The binder covered a sheet on its target, a DUF4946 domain-containing protein from Pseudomonas aeruginosa, along with the helix beside that sheet. This 86-residue minibinder paired a strand with the sheet's edge, laid its third helix across the sheet's largely hydrophobic face, and rested its fourth helix against the target's helix.

Target sequence: RASEASDVEQLGSRQLATKLGPGGEKEASIELLSLKMMEEESVEIDGQFQSVFDVVQSGYRKAGLGSRCTTPIRSNLGGLASLETHCRISQGNEVLLTQIVAMALGQRAMYSLVYTASPANSVVYRQSYLRTRASLVLR

Starting binder: MPELLINFENLEDDEGYEIEDEDLDEEDEVFEPLKDVHLSAFQLLFLISLYKTMKEMPGPFSDEELEKILQGIIEVFKEVEEEEEE

In silico complex, binder last:
């Protein structure tokens, strides 16, 4: 039925795809987050991206980790104009994780697509991320 | 007009990914400490997303290390909130 029960207010949705290795270990993940926006909020994607990015980077620093991210580049997420950055998270000289973070603003929602992998697996599963980024249907 | 649907189905069929979905709402008790911090909707949901992603993606971090990372992020949010209040 088109109308759903309104028992619980939903702020958004999250979907996670996890790639398992031969031993059942998790090797990479791709996360799609969608977040309802208030209809009247005037949000520019550059500002929103920067605000979230700054907070996350500060959190890593407080935990004793470093991160190095590319300057955000213009990209496309499910047909929407997006910003995308590629980050390496490290402890000392050792890179522990890589992430690709893409964000886009739709008509009434913000979306993010995040690819996380160990450095050893980062290139291996990148095509899965790229196909997902291209195949999503977002408003 | 089709509603927005998450389309991970190609990953599941072709590449051996396990897919999980969840609704995000205000009543998620897993994030009880976050209820005392005034975050924008984007900041809140990104923090939830980061916590869950790091927990689901077992990397070099123990559960204790992951908790320290998340506490650090929460403290940053609290510092931003304090500056906004004066």
């Amino acid at each position: 039925r088109a109308s759903e029960a309104s028992d619980v207010e939903q702020l958004g949705s999250r979907q996670l795809a996890t790639k398992l290795g031969p031993g059942g270990e998790k090797e990479a993940s791709i996360e799609l987050l969608s977040l309802k926006m208030m209809e009247e909020e005037s949000v520019e994607i550059d500002g929103q991206f920067q605000s979230v990015f700054d907070v996350v980077q500060s959190g890593y620093r407080k935990a004793g980790l470093g991160s190095r991210c590319t300057t955000p580049i213009r990209s496309n997420l499910g047909g929407l104009a997006s910003l995308e950055t590629h980050c390496r998270i490290s402890q000392g000289n050792e890179v522990l994780l890589t992430q690709i973070v893409a964000m886009a603003l739709g008509q009434r929602a913000m979306y993010s697509l995040v690819y996380t992998a160990s450095p050893a697996n980062s290139v291996v599963y990148r095509q899965s991320y790229l196909r997902t980024r291209a195949s999503l249907v977002l408003r | 007009m089709p509603e927005l649907l998450i389309n991970f189905e190609n990953l599941e069929d072709d590449e051996g990914y396990e897919i999980e979905d969840e609704d995000l709402d205000e009543e998620d008790e897993v994030f009880e400490p976050l209820k005392d911090v005034h975050l924008s909707a984007f900041q809140l949901l990104f923090l939830i997303s980061l916590y869950k992603t790091m927990k689901e993606m077992p990397g070099p971090f123990s559960d204790e290390e992951l908790e320290k990372i998340l506490q650090g992020i929460i403290e940053v949010f609290k510092e931003v909130e304090e500056e906004e209040e004066e």

All structures and outcomes here were predicted by a model, so they are plausible but unverified.

## Variant 1

Asp23Gln and Gly72Glu changed strand and fourth-helix residues that only grazed the target. Thr53Lys replaced a third-helix residue that hydrogen-bonded to target Glu31 and touched Thr116. When all three went in, predicted binding held steady, and the starting sequence remained the working design. Lys53 lay against target Val114 and hydrogen-bonded to Thr116, perhaps an even trade for the lost bond.

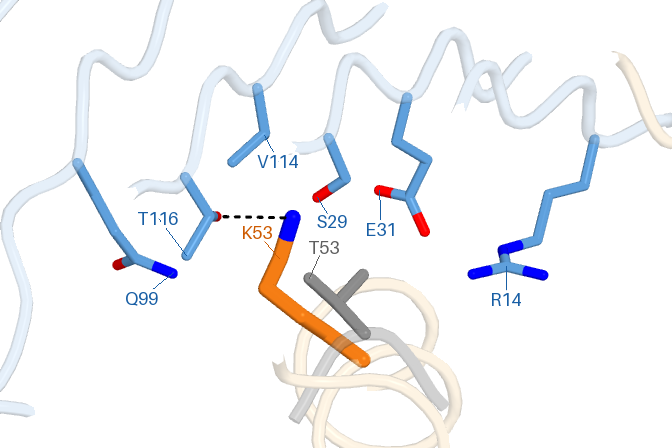
Thr53Lys, with the old side chain gray, the new one orange, and target residues including Glu31, Val114 and Thr116 blue. In every panel, a dashed line is a polar contact in that particular model; a bond that most other predictions lack is treated as absent in the text.

## Variant 2

Ile6Leu altered a first-helix contact with target Gln15 and Leu32, and Phe46Met a third-helix contact with target Val52, Val101 and Met103. Computed affinity was higher than the working design's, and both were kept. Leu6 made little contact, while Met46 retained its partners and added target Phe53. Flexible methionine may have fitted this hydrophobic pocket better than a rigid ring, though neither substitution was tested alone.

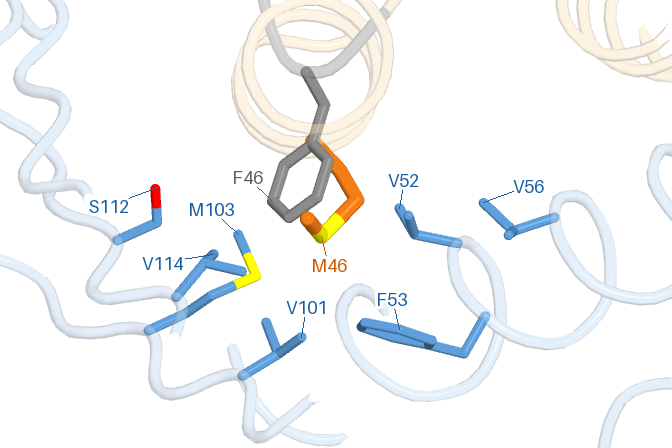
Phe46Met among target Val52, Phe53, Val101 and Met103.

## Variant 3

Lys52Glu reversed a third-helix charge beside target Arg14, and Gly72Leu added bulk near target Gly59 and Lys62. The variant looked like a far worse binder in the model and was dropped. It could not be placed reliably on the target, so no contacts explain the result. Position 72 had already accepted glutamate, which argues against size alone, but either substitution could have been responsible.

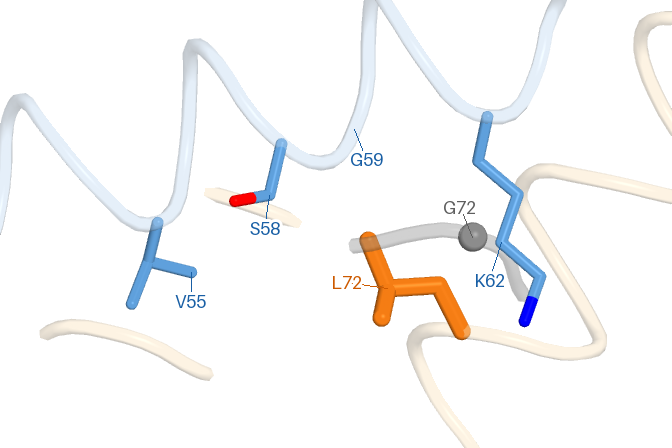
Gly72Leu near target Gly59 and Lys62.

## Variant 4

Phe42Leu shrank a third-helix residue touching target Ile45, Gln48, Val52, Met103 and Met110. On the fourth helix, Lys68Trp changed a faint contact with target Ala63, and Glu79Asp shortened the salt-bridge partner of target Lys62. Predicted affinity was retained, and none was adopted. Leu42 still reached target Gln48, Val52 and Met103, Trp68 stayed peripheral, and Asp79 lost the bridge, which may therefore have mattered little.

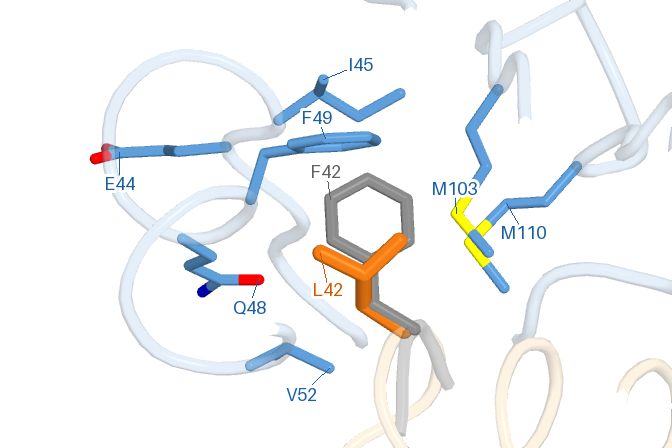
Phe42Leu among target Gln48, Val52, Met103 and Met110.

## Variant 5

Asn7Asp changed a loop residue whose backbone hydrogen-bonded to target Gln15, and Met54Phe a third-helix residue against target Tyr60. The computed verdict was unchanged binding, so neither was kept. Asp7 touched target Leu136 instead, and Phe54 still met Tyr60, apparently swapping one adequate hydrophobic contact for another.

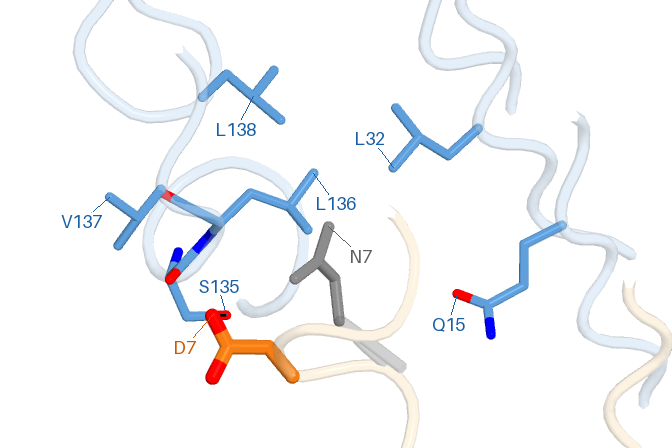
Asn7Asp near target Gln15, Leu32 and Leu136.

## Variant 6

Ala41Tyr enlarged a third-helix residue that just brushed target Leu35 and Met110. Predicted affinity was neither gained nor lost, and alanine stayed. The tyrosine reached target Met37 and Glu41 and hydrogen-bonded to the Met38 backbone. Such contacts at the rim may barely repay the cost of displacing water.

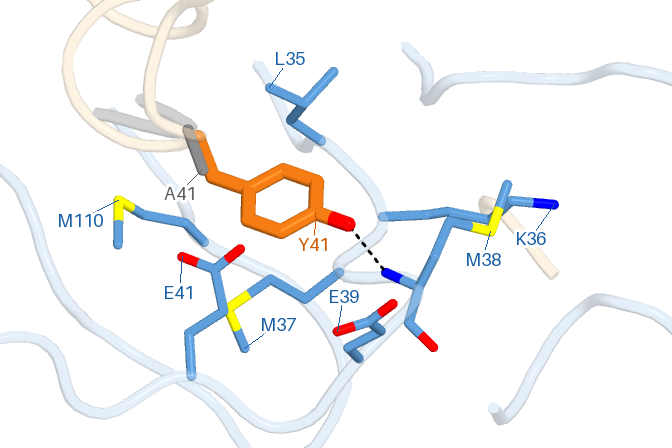
Ala41Tyr beside target Met37, Met38 and Glu41.

## Variant 7

Phe31Leu changed a second-helix contact with target Leu11. On the third helix, Leu45Met altered a residue nestled among target Leu33, Leu35, Met103 and Met110, and Glu56Thr replaced a salt-bridge partner of target Arg14. With these introduced, modelled binding was steady, and the working design stood. Met45 added target Ser34, Leu31 almost lost contact, and Thr56 gave up the bridge, so small effects may have cancelled.

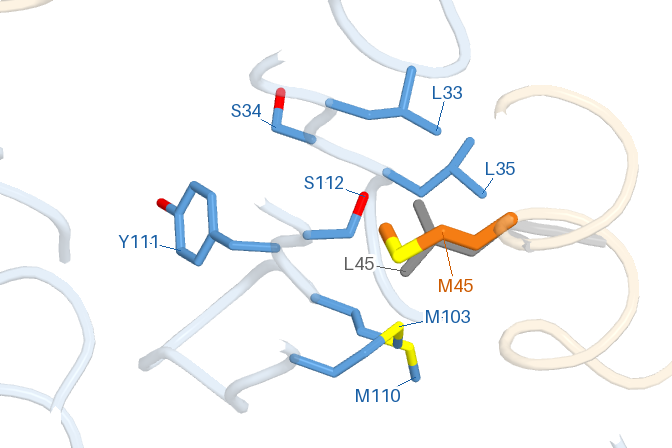
Leu45Met among target Leu33, Ser34, Leu35 and Met110.

## Variant 8

Val76Ala trimmed a fourth-helix residue lying against target Val55, Ser58 and Lys62. Predicted affinity came out higher, and the substitution was carried forward. Ala76 kept the first two contacts, while farther away binder Ser49 gained a hydrogen bond to target Ser112. Alanine favors helices more than branched valine does, and its small size may have let the binder settle better.

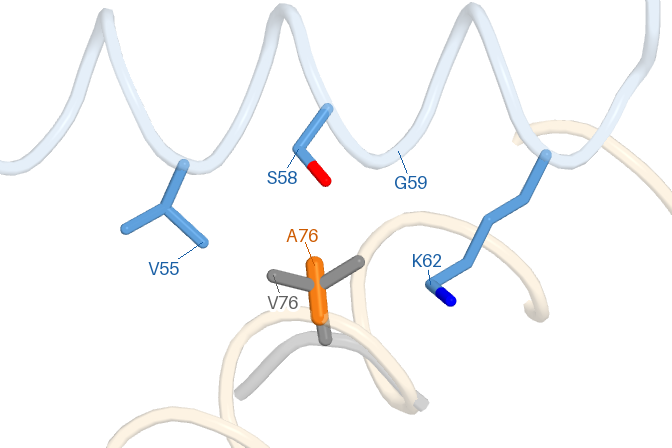
Val76Ala facing target Val55, Ser58 and Lys62.

## Variant 9

Pro60Val changed the loop between the third and fourth helices, where proline touched target Leu96. The model made this look like a better binder, and it became the working design. Val60 covered both target Leu96 and Leu97, and binder Thr53 switched its hydrogen bond from target Glu31 to Gln99. A freer backbone and broader hydrophobic contact probably helped.

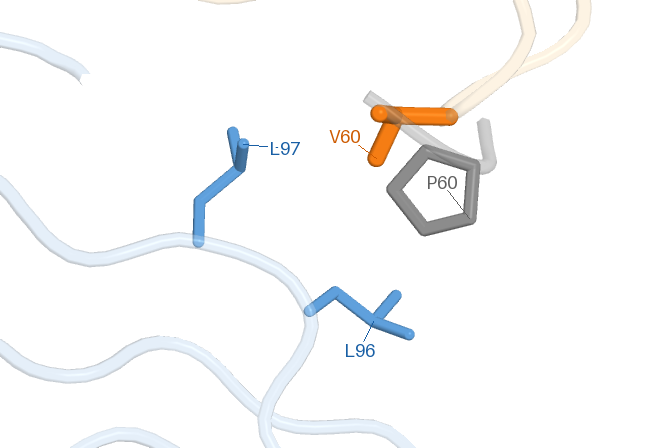
Pro60Val against target Leu96 and Leu97.

## Variant 10

Tyr17Trp enlarged a strand residue that lay over target Ala17, Thr18 and Lys19 and hydrogen-bonded to Ser128. Computed affinity stayed at the working design's level, so the variant was set aside. Tryptophan added target Ile30 and Tyr125 but lost the hydrogen bond, plausibly a balanced exchange.

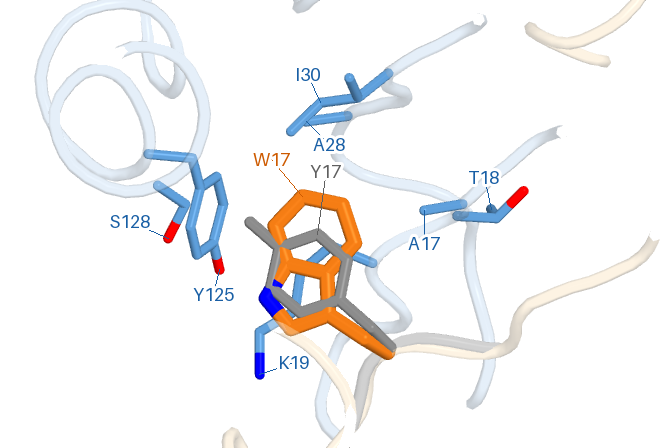
Tyr17Trp near target Ala17, Ile30, Tyr125 and Ser128.

## Variant 11

Ile69Tyr replaced a fourth-helix residue seated among target Tyr60, Ala63 and Leu65. The predicted verdict was greatly reduced binding, and isoleucine stayed. Tyr69 touched and hydrogen-bonded to target Tyr60 but lost the other two partners. The long, polar-tipped ring probably could not fit the hydrophobic niche that isoleucine filled.

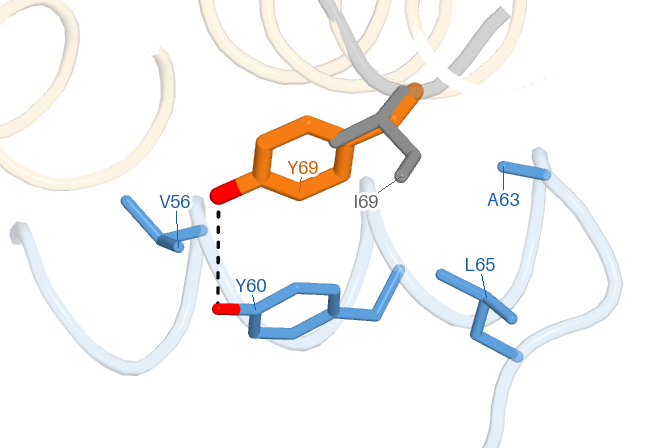
Ile69Tyr among target Tyr60, Ala63 and Leu65.

## Variant 12

Glu75Ser shortened a fourth-helix residue resting on target Lys62. It brought no gain or loss in modelled affinity and was not kept. Serine still touched that lysine, suggesting that the charge here was dispensable.

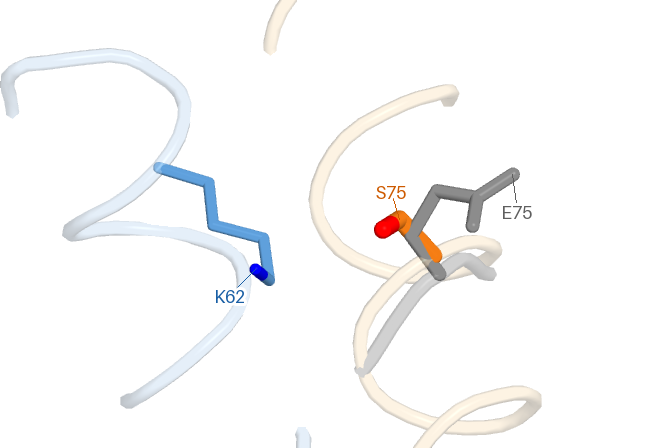
Glu75Ser beside target Lys62.

## Variant 13

Asn7Tyr replaced a loop residue that by now touched target Leu32 and Leu136 and hydrogen-bonded to the Val137 backbone. With tyrosine introduced, predicted binding held level, and asparagine stayed. The ring lay on target Ser135 and Leu136, perhaps making up for the lost bond.

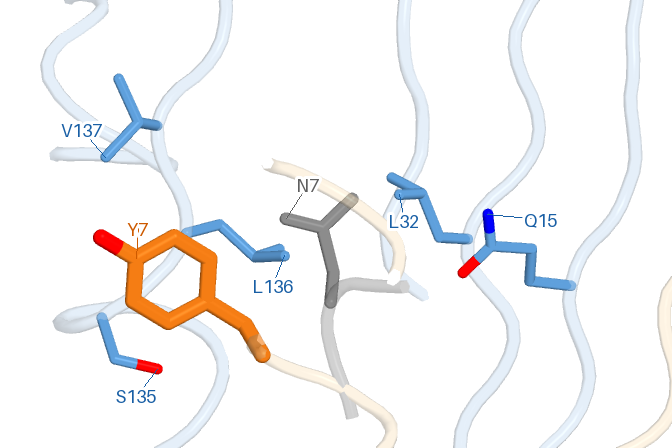
Asn7Tyr near target Ser135, Leu136 and Val137.

## Variant 14

Tyr17Trp and Phe42Leu returned, joined by Pro58Asp in the loop after the third helix. Tyr17 had hydrogen-bonded to target Ser128, Phe42 had touched target Gln48, Phe49, Val52, Met103 and Met110, and Pro58 had rested on target Lys26. Computed affinity was higher, and all three were kept.

Trp17 again traded its hydrogen bond for target Ile30 and Tyr125, Leu42 let go of target Phe49 and Met103, and Asp58 formed a salt bridge with target Lys26. Binder Met46 also gained target Phe49 and Val56 while losing Val101. The bridge is a tempting explanation, since the other substitutions had appeared in neutral variants, but Pro58Asp was never tested alone.

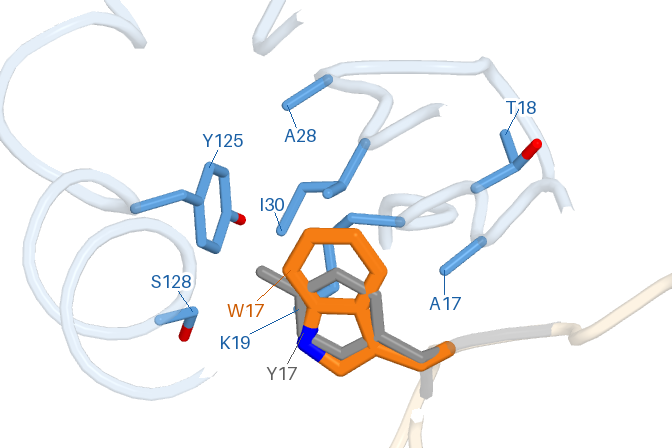
Tyr17Trp with target Lys19, Ile30, Tyr125 and Ser128.

## Variant 15

Asp23Phe put a ring at a strand position that scarcely reached target Gly12. The model rated it neither a better nor a worse binder, so aspartate stayed. Phe23 leaned on target Gln10, probably too exposed a spot to reward a hydrophobic group.

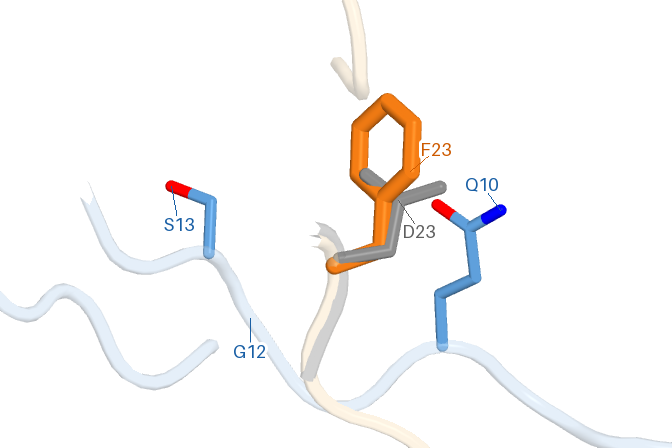
Asp23Phe near target Gln10, Gly12 and Ser13.

## Variant 16

Asp23Ile placed a branched side chain at the same position by target Gly12. Predicted affinity was retained, and the working design stood. Ile23 also met target Gln10, again suggesting that side-chain identity mattered little here.

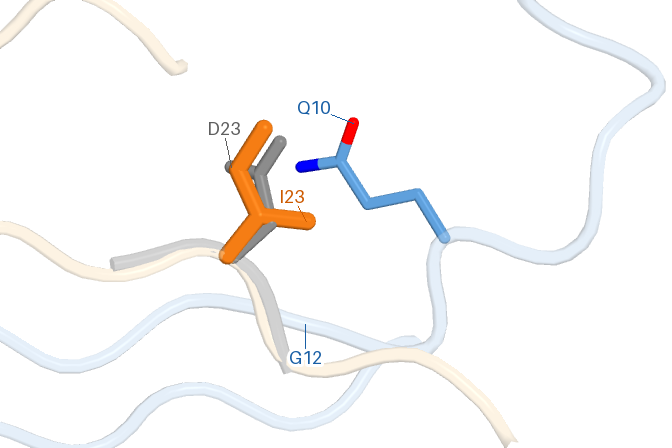
Asp23Ile near target Gln10 and Gly12.

## Variant 17

Leu24Ile changed a strand residue whose backbone paired with target Gly12, and Leu44Arg a third-helix contact with target Leu35. The modelled verdict was unchanged binding, and neither was adopted. Ile24 added a backbone bond to target Leu11 and contacts with Ser13, Arg14 and Leu33. Arg44 exchanged its hydrophobic contact for a salt bridge with target Glu41, so gains and losses may have offset each other.

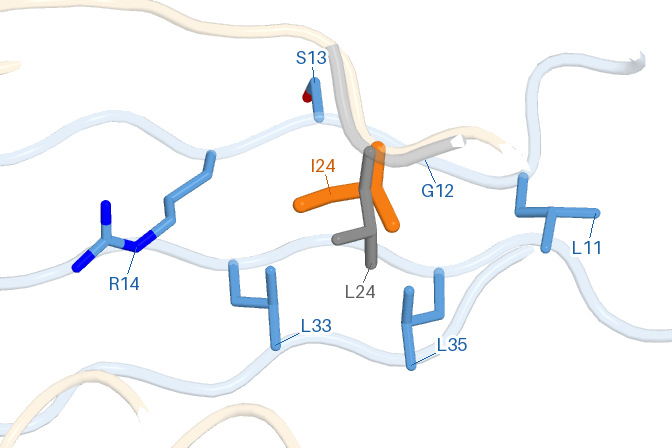
Leu24Ile among target Leu11, Gly12, Arg14 and Leu33.

## Variant 18

Gly59Asn added a side chain at a loop position with no consistent target contact. Expected affinity was neither gained nor lost, and glycine stayed. Asn59 only skimmed target Glu25 and Lys26, presumably too lightly to matter.

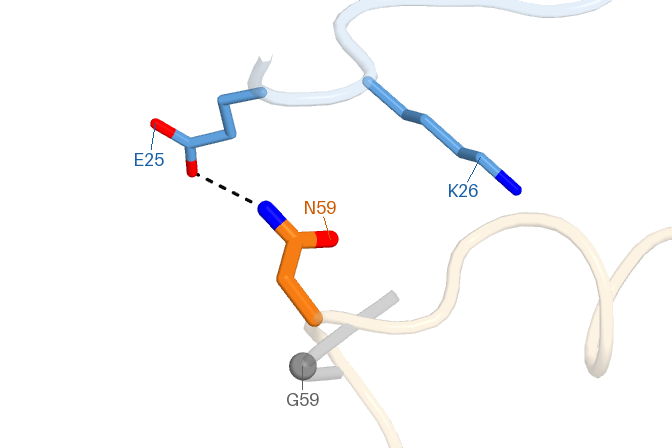
Gly59Asn near target Glu25 and Lys26.

## What the predictions favor

The best design was variant 14: MPELLLNFENLEDDEGWEIEDEDLDEEDEVFEPLKDVHLSALQLLMLISLYKTMKEMDGVFSDEELEKILQGIIEAFKEVEEEEEE

It carried Ile6Leu, Tyr17Trp, Phe42Leu, Phe46Met, Pro58Asp, Pro60Val and Val76Ala. It was predicted to bind far better than the start, with a confidently modelled interface.

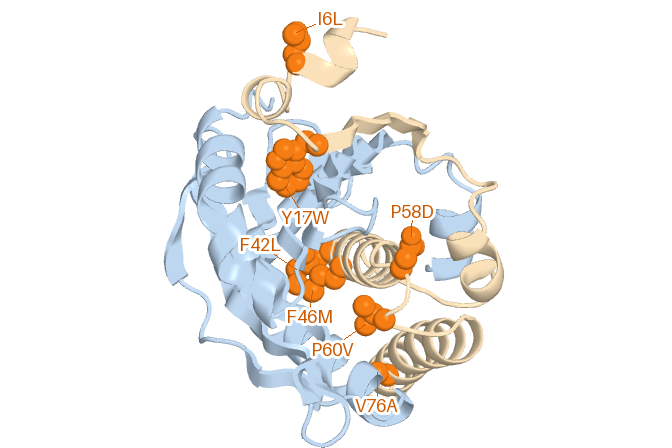
The final complex, with the target pale blue, the binder pale orange, and side chains that differ from the start as orange spheres.

The predictions favor a binder that pairs its backbone with the target's sheet edge through positions 18, 20, 22 and 24, with aromatic rings nearby at 8 and 17. Its third helix should present hydrophobic side chains at 42, 45, 46 and 54, with leucine sufficient at 42 and methionine a good choice at 46. In the following loop, they favor valine at 60 against target Leu96 and Leu97, and possibly an acid at 58 facing target Lys26. The fourth helix did best with isoleucine at 69 and a small alanine at 76.

Extra bulk at binder positions 7, 23 and 41 brought no predicted benefit. The changes to avoid are tyrosine at 69 and the combination of glutamate at 52 with leucine at 72.